Student: The target is glutathione peroxidase from Microvirga: MTDTLPDRLSSNPDSPFYNEELLAKGVGIRFNGTEKTNVDEYCVSEGWVRVTAGNAKDRFGNPMTIKLKGKVEPYLQTKA

The starting nanobody, numbered sequentially, is: EVQLQESGGGLVQAGGSLRLSCAASGRTDSIDYMGWFRQAPGKEREFVAEIKWSGGSTYYADSVKGRFTISRDNAKNTVYLQMNSLKPEDTAVYYCAAALKSDGEFSYWGQGTQVTVSS

Tutor: Every structure here, and every gain, loss or lack of change, is a computed estimate rather than a measurement.

Student: What happens with E to P at binder position 50, Y to I at 59 and F to L at 106?

Tutor: This mutant is expected to be a much weaker binder. Originally, E50 in CDR2 forms a salt bridge with target R59, Y59 hydrogen-bonds to the backbone of target K57 and D58, and F106 in CDR3 pairs backbones with target K67. Proline removes the charge and may distort its strand, but the mutant cannot be placed reliably, so the cause is uncertain.

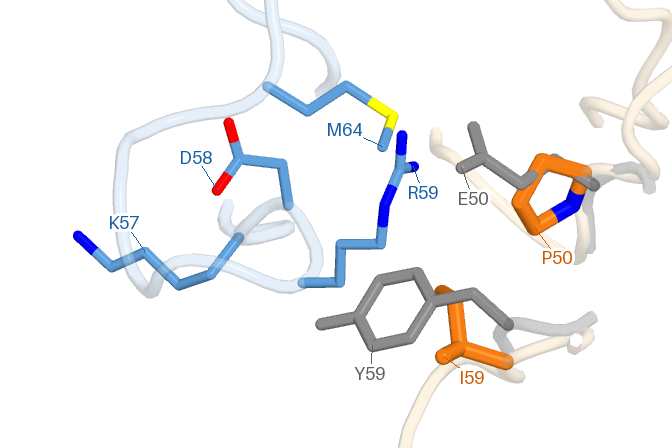
Y to I at 59 and E to P at 50, overlaid on the incumbent's pose near target K57, D58, R59 and M64, with old side chains gray, new ones orange and target residues blue. Only one of the repeated predictions is pictured each time, with dashes for its possible hydrogen bonds; the text counts only contacts that most of the models share.

Student: And E to W at position 105 with S to G at 107?

Tutor: The pair is computed to be unfavorable. In CDR3, E105 forms salt bridges with target R50 and K67, while S107 rests against K67. No dependable pose emerges, but losing an acid between basic residues is a plausible cost.

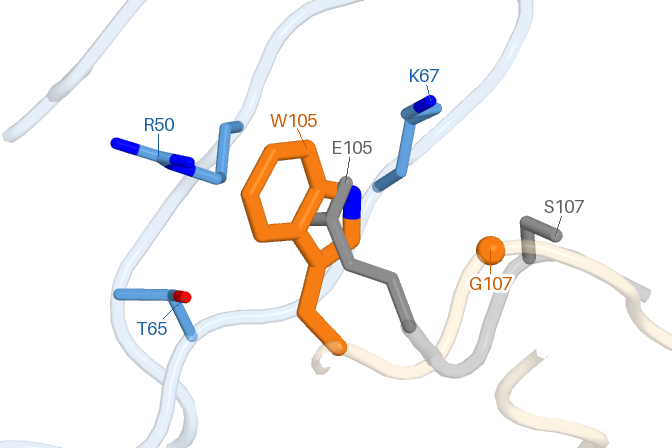
E to W at 105 and S to G at 107, near target R50, T65 and K67.

Student: What about D to M at position 103 and Y to H at 108?

Tutor: Predicted binding is essentially unchanged. M103 grazes target K67 where D103 had no lasting contact, and H108 loses tyrosine's faint touch on target K69. Binder E105 gains a hydrogen bond to target T65. Both edited positions seem peripheral.

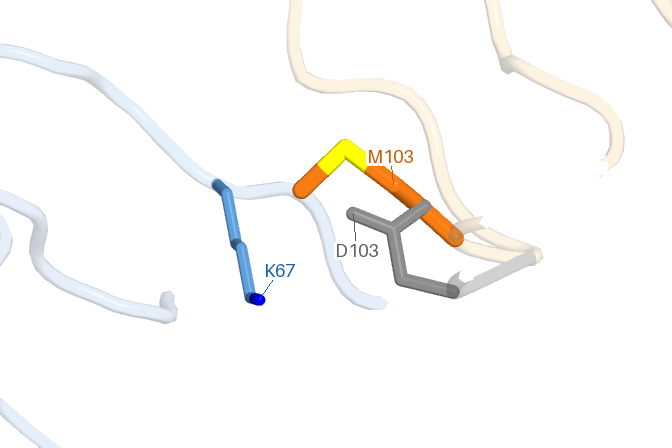
D to M at 103, near target K67.

Student: Suppose we make Y to G at position 59, E to Y at 105 and S to A at 107.

Tutor: That is expected to be a weaker binder. Glycine discards the ring lying against target D58 and R59, and tyrosine cannot replace E105's salt bridges. Either could matter, though the new contacts cannot be modelled with confidence.

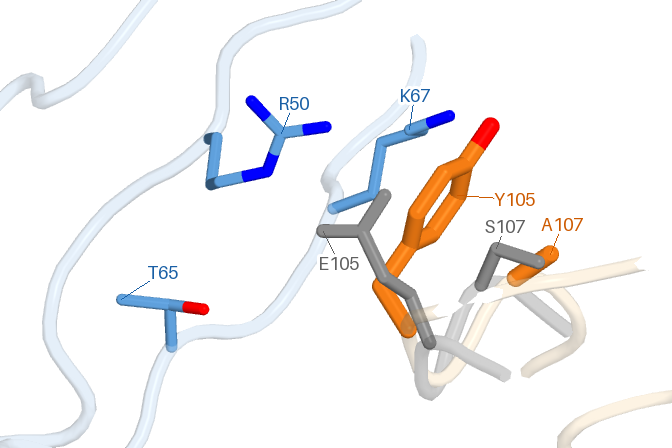
E to Y at 105 and S to A at 107, overlaid on the incumbent's pose near target R50, T65 and K67.

Student: How about F to Q at position 106, S to H at 107 and Y to T at 108?

Tutor: These are computed to be strongly unfavorable, and leave no trustworthy pose. This stretch runs alongside target K67 and K69. Glutamine could in principle keep F106's backbone hydrogen bond, so perhaps the ring helps shape CDR3, though the other edits could also be responsible.

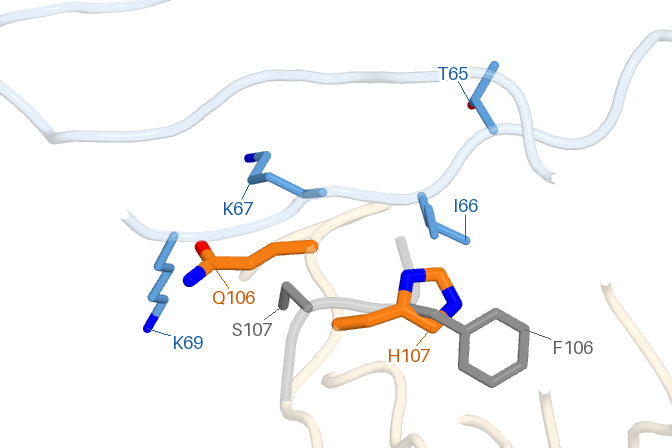
S to H at 107 and F to Q at 106, overlaid on the incumbent's pose near target T65, I66, K67 and K69.

Student: What of D to Y at position 32, L to A at 100 and S to D at 107?

Tutor: The set is computed to be neutral. Positions 32, in CDR1, and 100, in CDR3, engage the target neither before nor after. D107 gains a salt bridge to target K67, and framework F47 a backbone bond to target A53. However, binder E105, F106 and W109 lose their bonds to K67, so gains and losses may cancel.

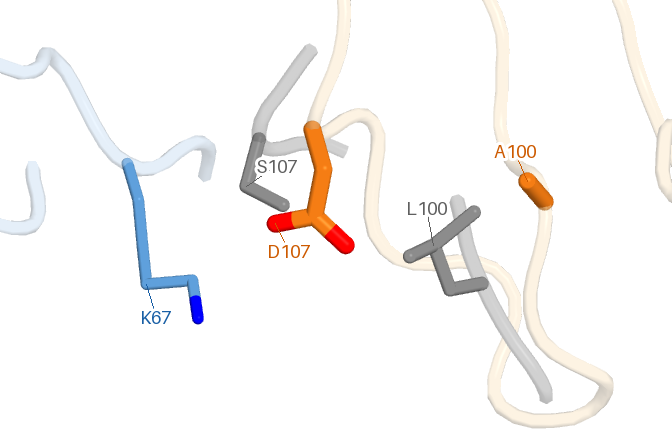
S to D at 107 and L to A at 100, near target K67.

Student: And D to E at position 103 with F to W at 106?

Tutor: Little change in binding is expected. Position 103 still makes no lasting contact. W106 keeps the backbone bond to target K67 and leans on target I66, so a larger aromatic appears to fit. The starting design remains the incumbent.

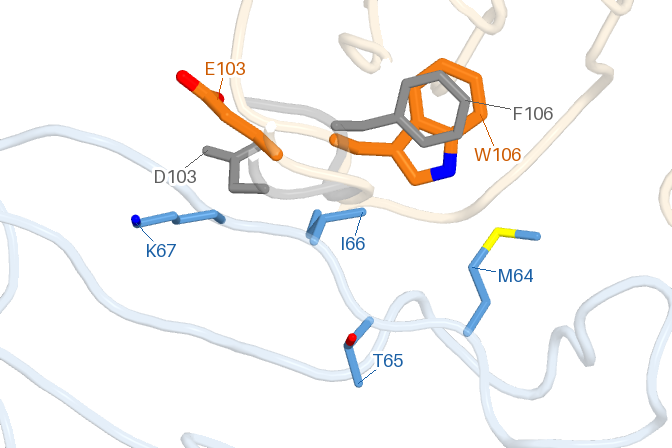
F to W at 106 and D to E at 103, near target M64, T65, I66 and K67.

Student: What do E to G at position 105 and F to T at 106 do?

Tutor: A far weaker binder is expected, with no reliable placement. The acid facing target R50 and K67 disappears together with the neighboring ring, so both charge pairing and loop shape may suffer.

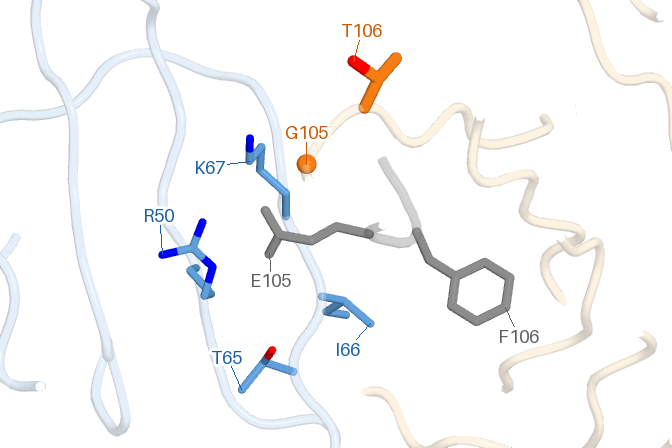
E to G at 105 and F to T at 106, overlaid on the incumbent's pose near target R50, T65, I66 and K67.

Student: How about Y to I at position 59 with A to Q at 99?

Tutor: This mutant is expected to be a stronger binder and becomes the incumbent. I59 gives up tyrosine's hydrogen bonds and only brushes target R59. In CDR3, Q99 hydrogen-bonds to that arginine, which alanine did not reach, and E105 bonds to target T65. The amide may drive the gain, but it is not isolated. Isoleucine at 59 alone seems unlikely to explain the first mutant's loss.

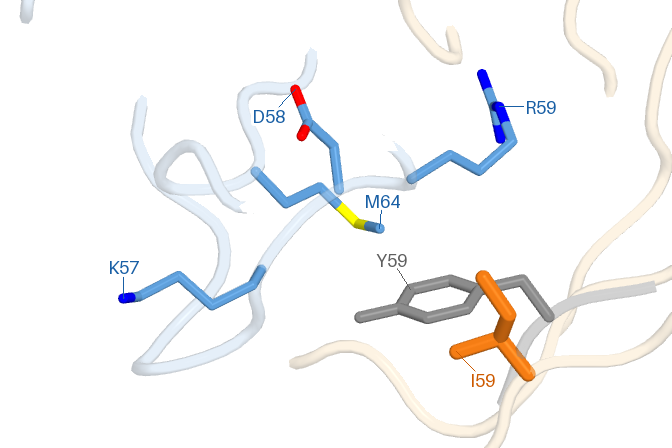
Y to I at 59, near target K57, D58, R59 and M64.

Student: Then S to G at position 107 and Y to I at 108?

Tutor: They are computed to make little difference. Light contacts with target K69 vanish, G107 still skims target K67, and binder E105 loses its bridge to K67. Glycine is tolerated here, which points toward position 105 as the second mutant's problem.

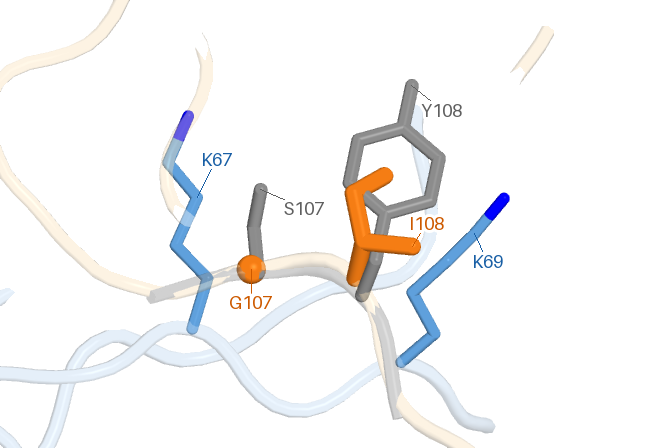
S to G at 107 and Y to I at 108, near target K67 and K69.

Student: What about L to V at position 100 and G to N at 104?

Tutor: The pair is computed to be favorable, and both edits join the incumbent. Neither CDR3 position holds a contact before or after, and binder E105 loses its bridge to target K67, so the contacts do not explain the gain.

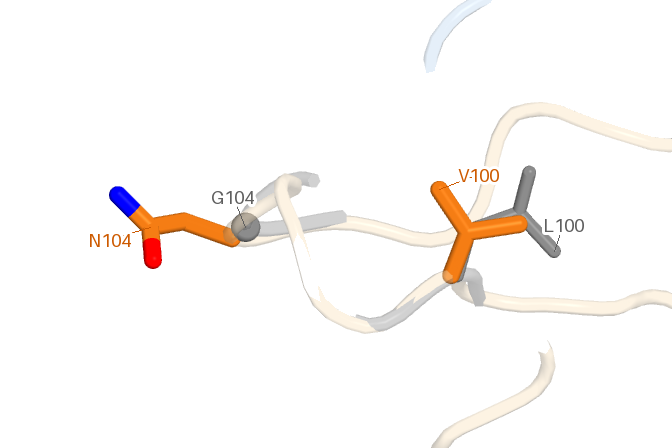
L to V at 100 and G to N at 104, with no target residue close enough to draw.

Student: And K to S at position 52, F to W at 106 and S to D at 107?

Tutor: A stronger binder is expected, so all three carry forward. Position 52 in CDR2 stays out of contact. W106 trades the backbone bond to target K67 for light contact with target M64, T65 and I66, while D107 forms a salt bridge with K67. Framework E44 switches from target N38 to K36, and F47 bonds to target A53's backbone. The edits at 106 and 107 each appeared in neutral mutants, so the benefit may depend on context or on S52.

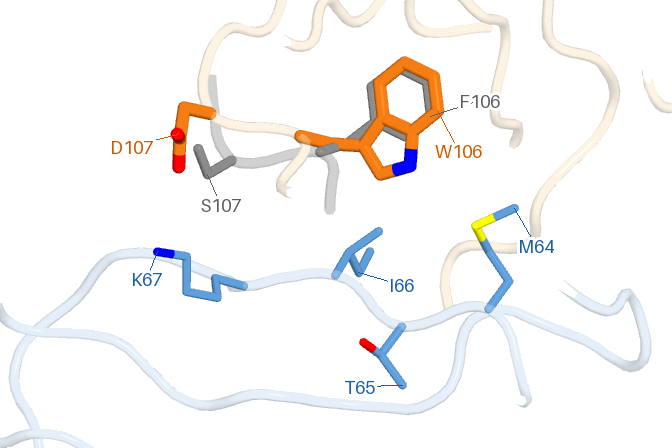
F to W at 106 and S to D at 107, near target M64, T65, I66 and K67.

Student: Suppose we make E to L at position 50, N to Y at 104 and D to E at 107.

Tutor: That is computed to be highly unfavorable. L50 loses the salt bridge to target R59 and merely grazes target M64. In the current incumbent, N104 hydrogen-bonds to target D58 and R59 and lies against F60; Y104 does none of this. E107 still pairs with target K67, but binder E44 and F47 lose their new bonds. Depriving R59 of polar partners is a likely cause.

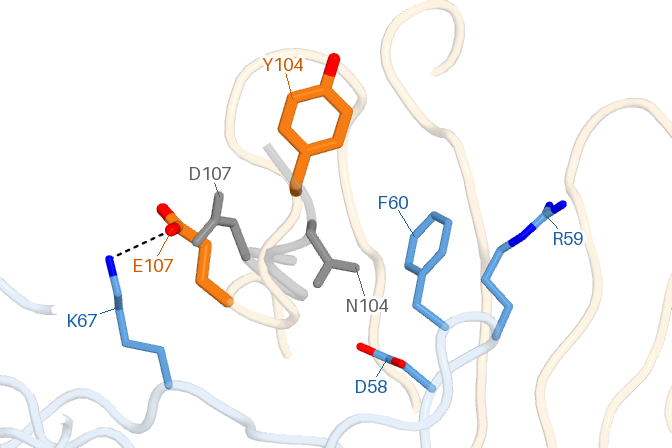
N to Y at 104 and D to E at 107, near target D58, R59, F60 and K67.

Student: What about S to D at position 57 and S to D at 102?

Tutor: Predicted binding stays about level. Neither acid, in CDR2 and CDR3 respectively, finds a partner, just as the serines did not. Binder N104 loses touch with target D58 and F60 at little apparent cost.

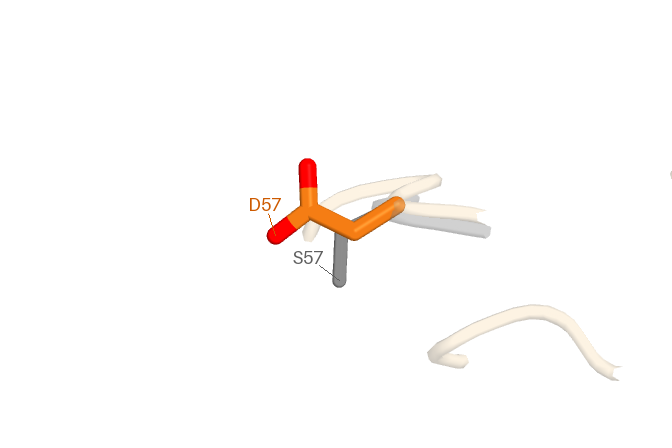
S to D at 57, with no target residue close enough to draw.

Student: And K to T at position 101, S to D at 102 and N to S at 104?

Tutor: These are computed to be neutral. Positions 101 and 102 remain unengaged, and S104 drops asparagine's contacts with target D58, R59 and F60. Those therefore look dispensable, making E50 a likelier explanation for the earlier large loss, although tyrosine's bulk could contribute.

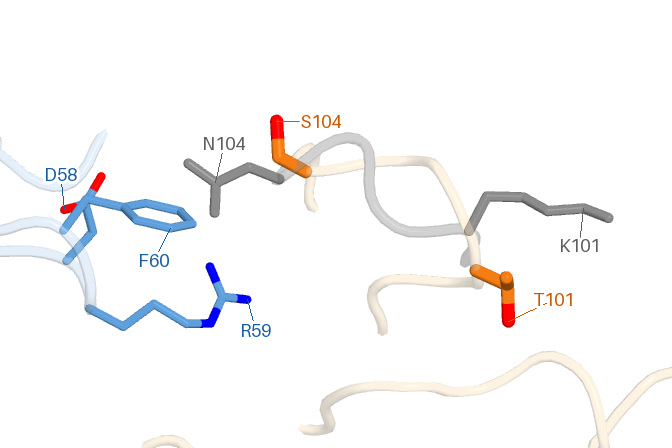
N to S at 104 and K to T at 101, near target D58, R59 and F60.

Student: How about E to D at position 105 and W to E at 106?

Tutor: This is expected to be a much weaker binder, and its pose is unresolved. The shorter aspartate may not reach target R50, and glutamate puts a charge where tryptophan sat beside the nonpolar target M64 and I66.

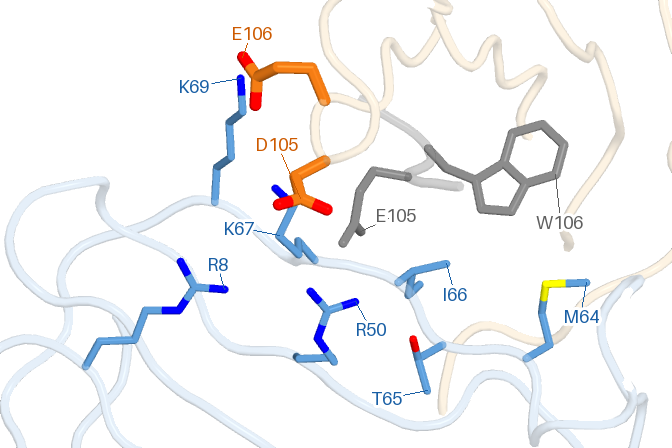
E to D at 105 and W to E at 106, overlaid on the incumbent's pose near target R50, M64, I66 and K67.

Student: Which design comes out best?

Tutor: The incumbent with S52, I59, Q99, V100, N104, W106 and D107. It is expected to be a far stronger binder than the start, with a moderately confident interface: EVQLQESGGGLVQAGGSLRLSCAASGRTDSIDYMGWFRQAPGKEREFVAEISWSGGSTIYADSVKGRFTISRDNAKNTVYLQMNSLKPEDTAVYYCAAQVKSDNEWDYWGQGTQVTVSS

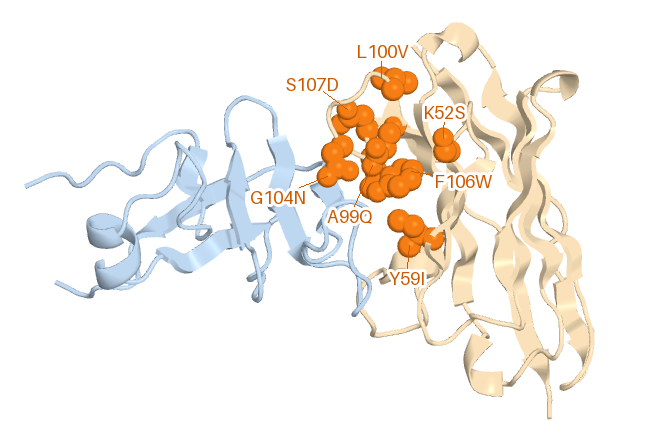
The final complex, with target pale blue, binder pale orange and side chains differing from the start as orange spheres.

Student: So what does this target want from a binder?

Tutor: The predictions favor surrounding target R59 with an acid at binder position 50, an amide at 99, and Y33 and I59 alongside. They also favor acids facing the other basic residues: E105 for target R50, D107 for K67 and E44 for K36. Framework F37, R45, F47 and W109, never edited, cover the nonpolar target A53, A56, M64 and I66, and position 106 appears to need an aromatic. Avoid replacing E50 or E105, or removing the ring at 106: every such mutant is predicted to bind more weakly, though each carries other edits too. Acids added away from a partner bring no computed benefit.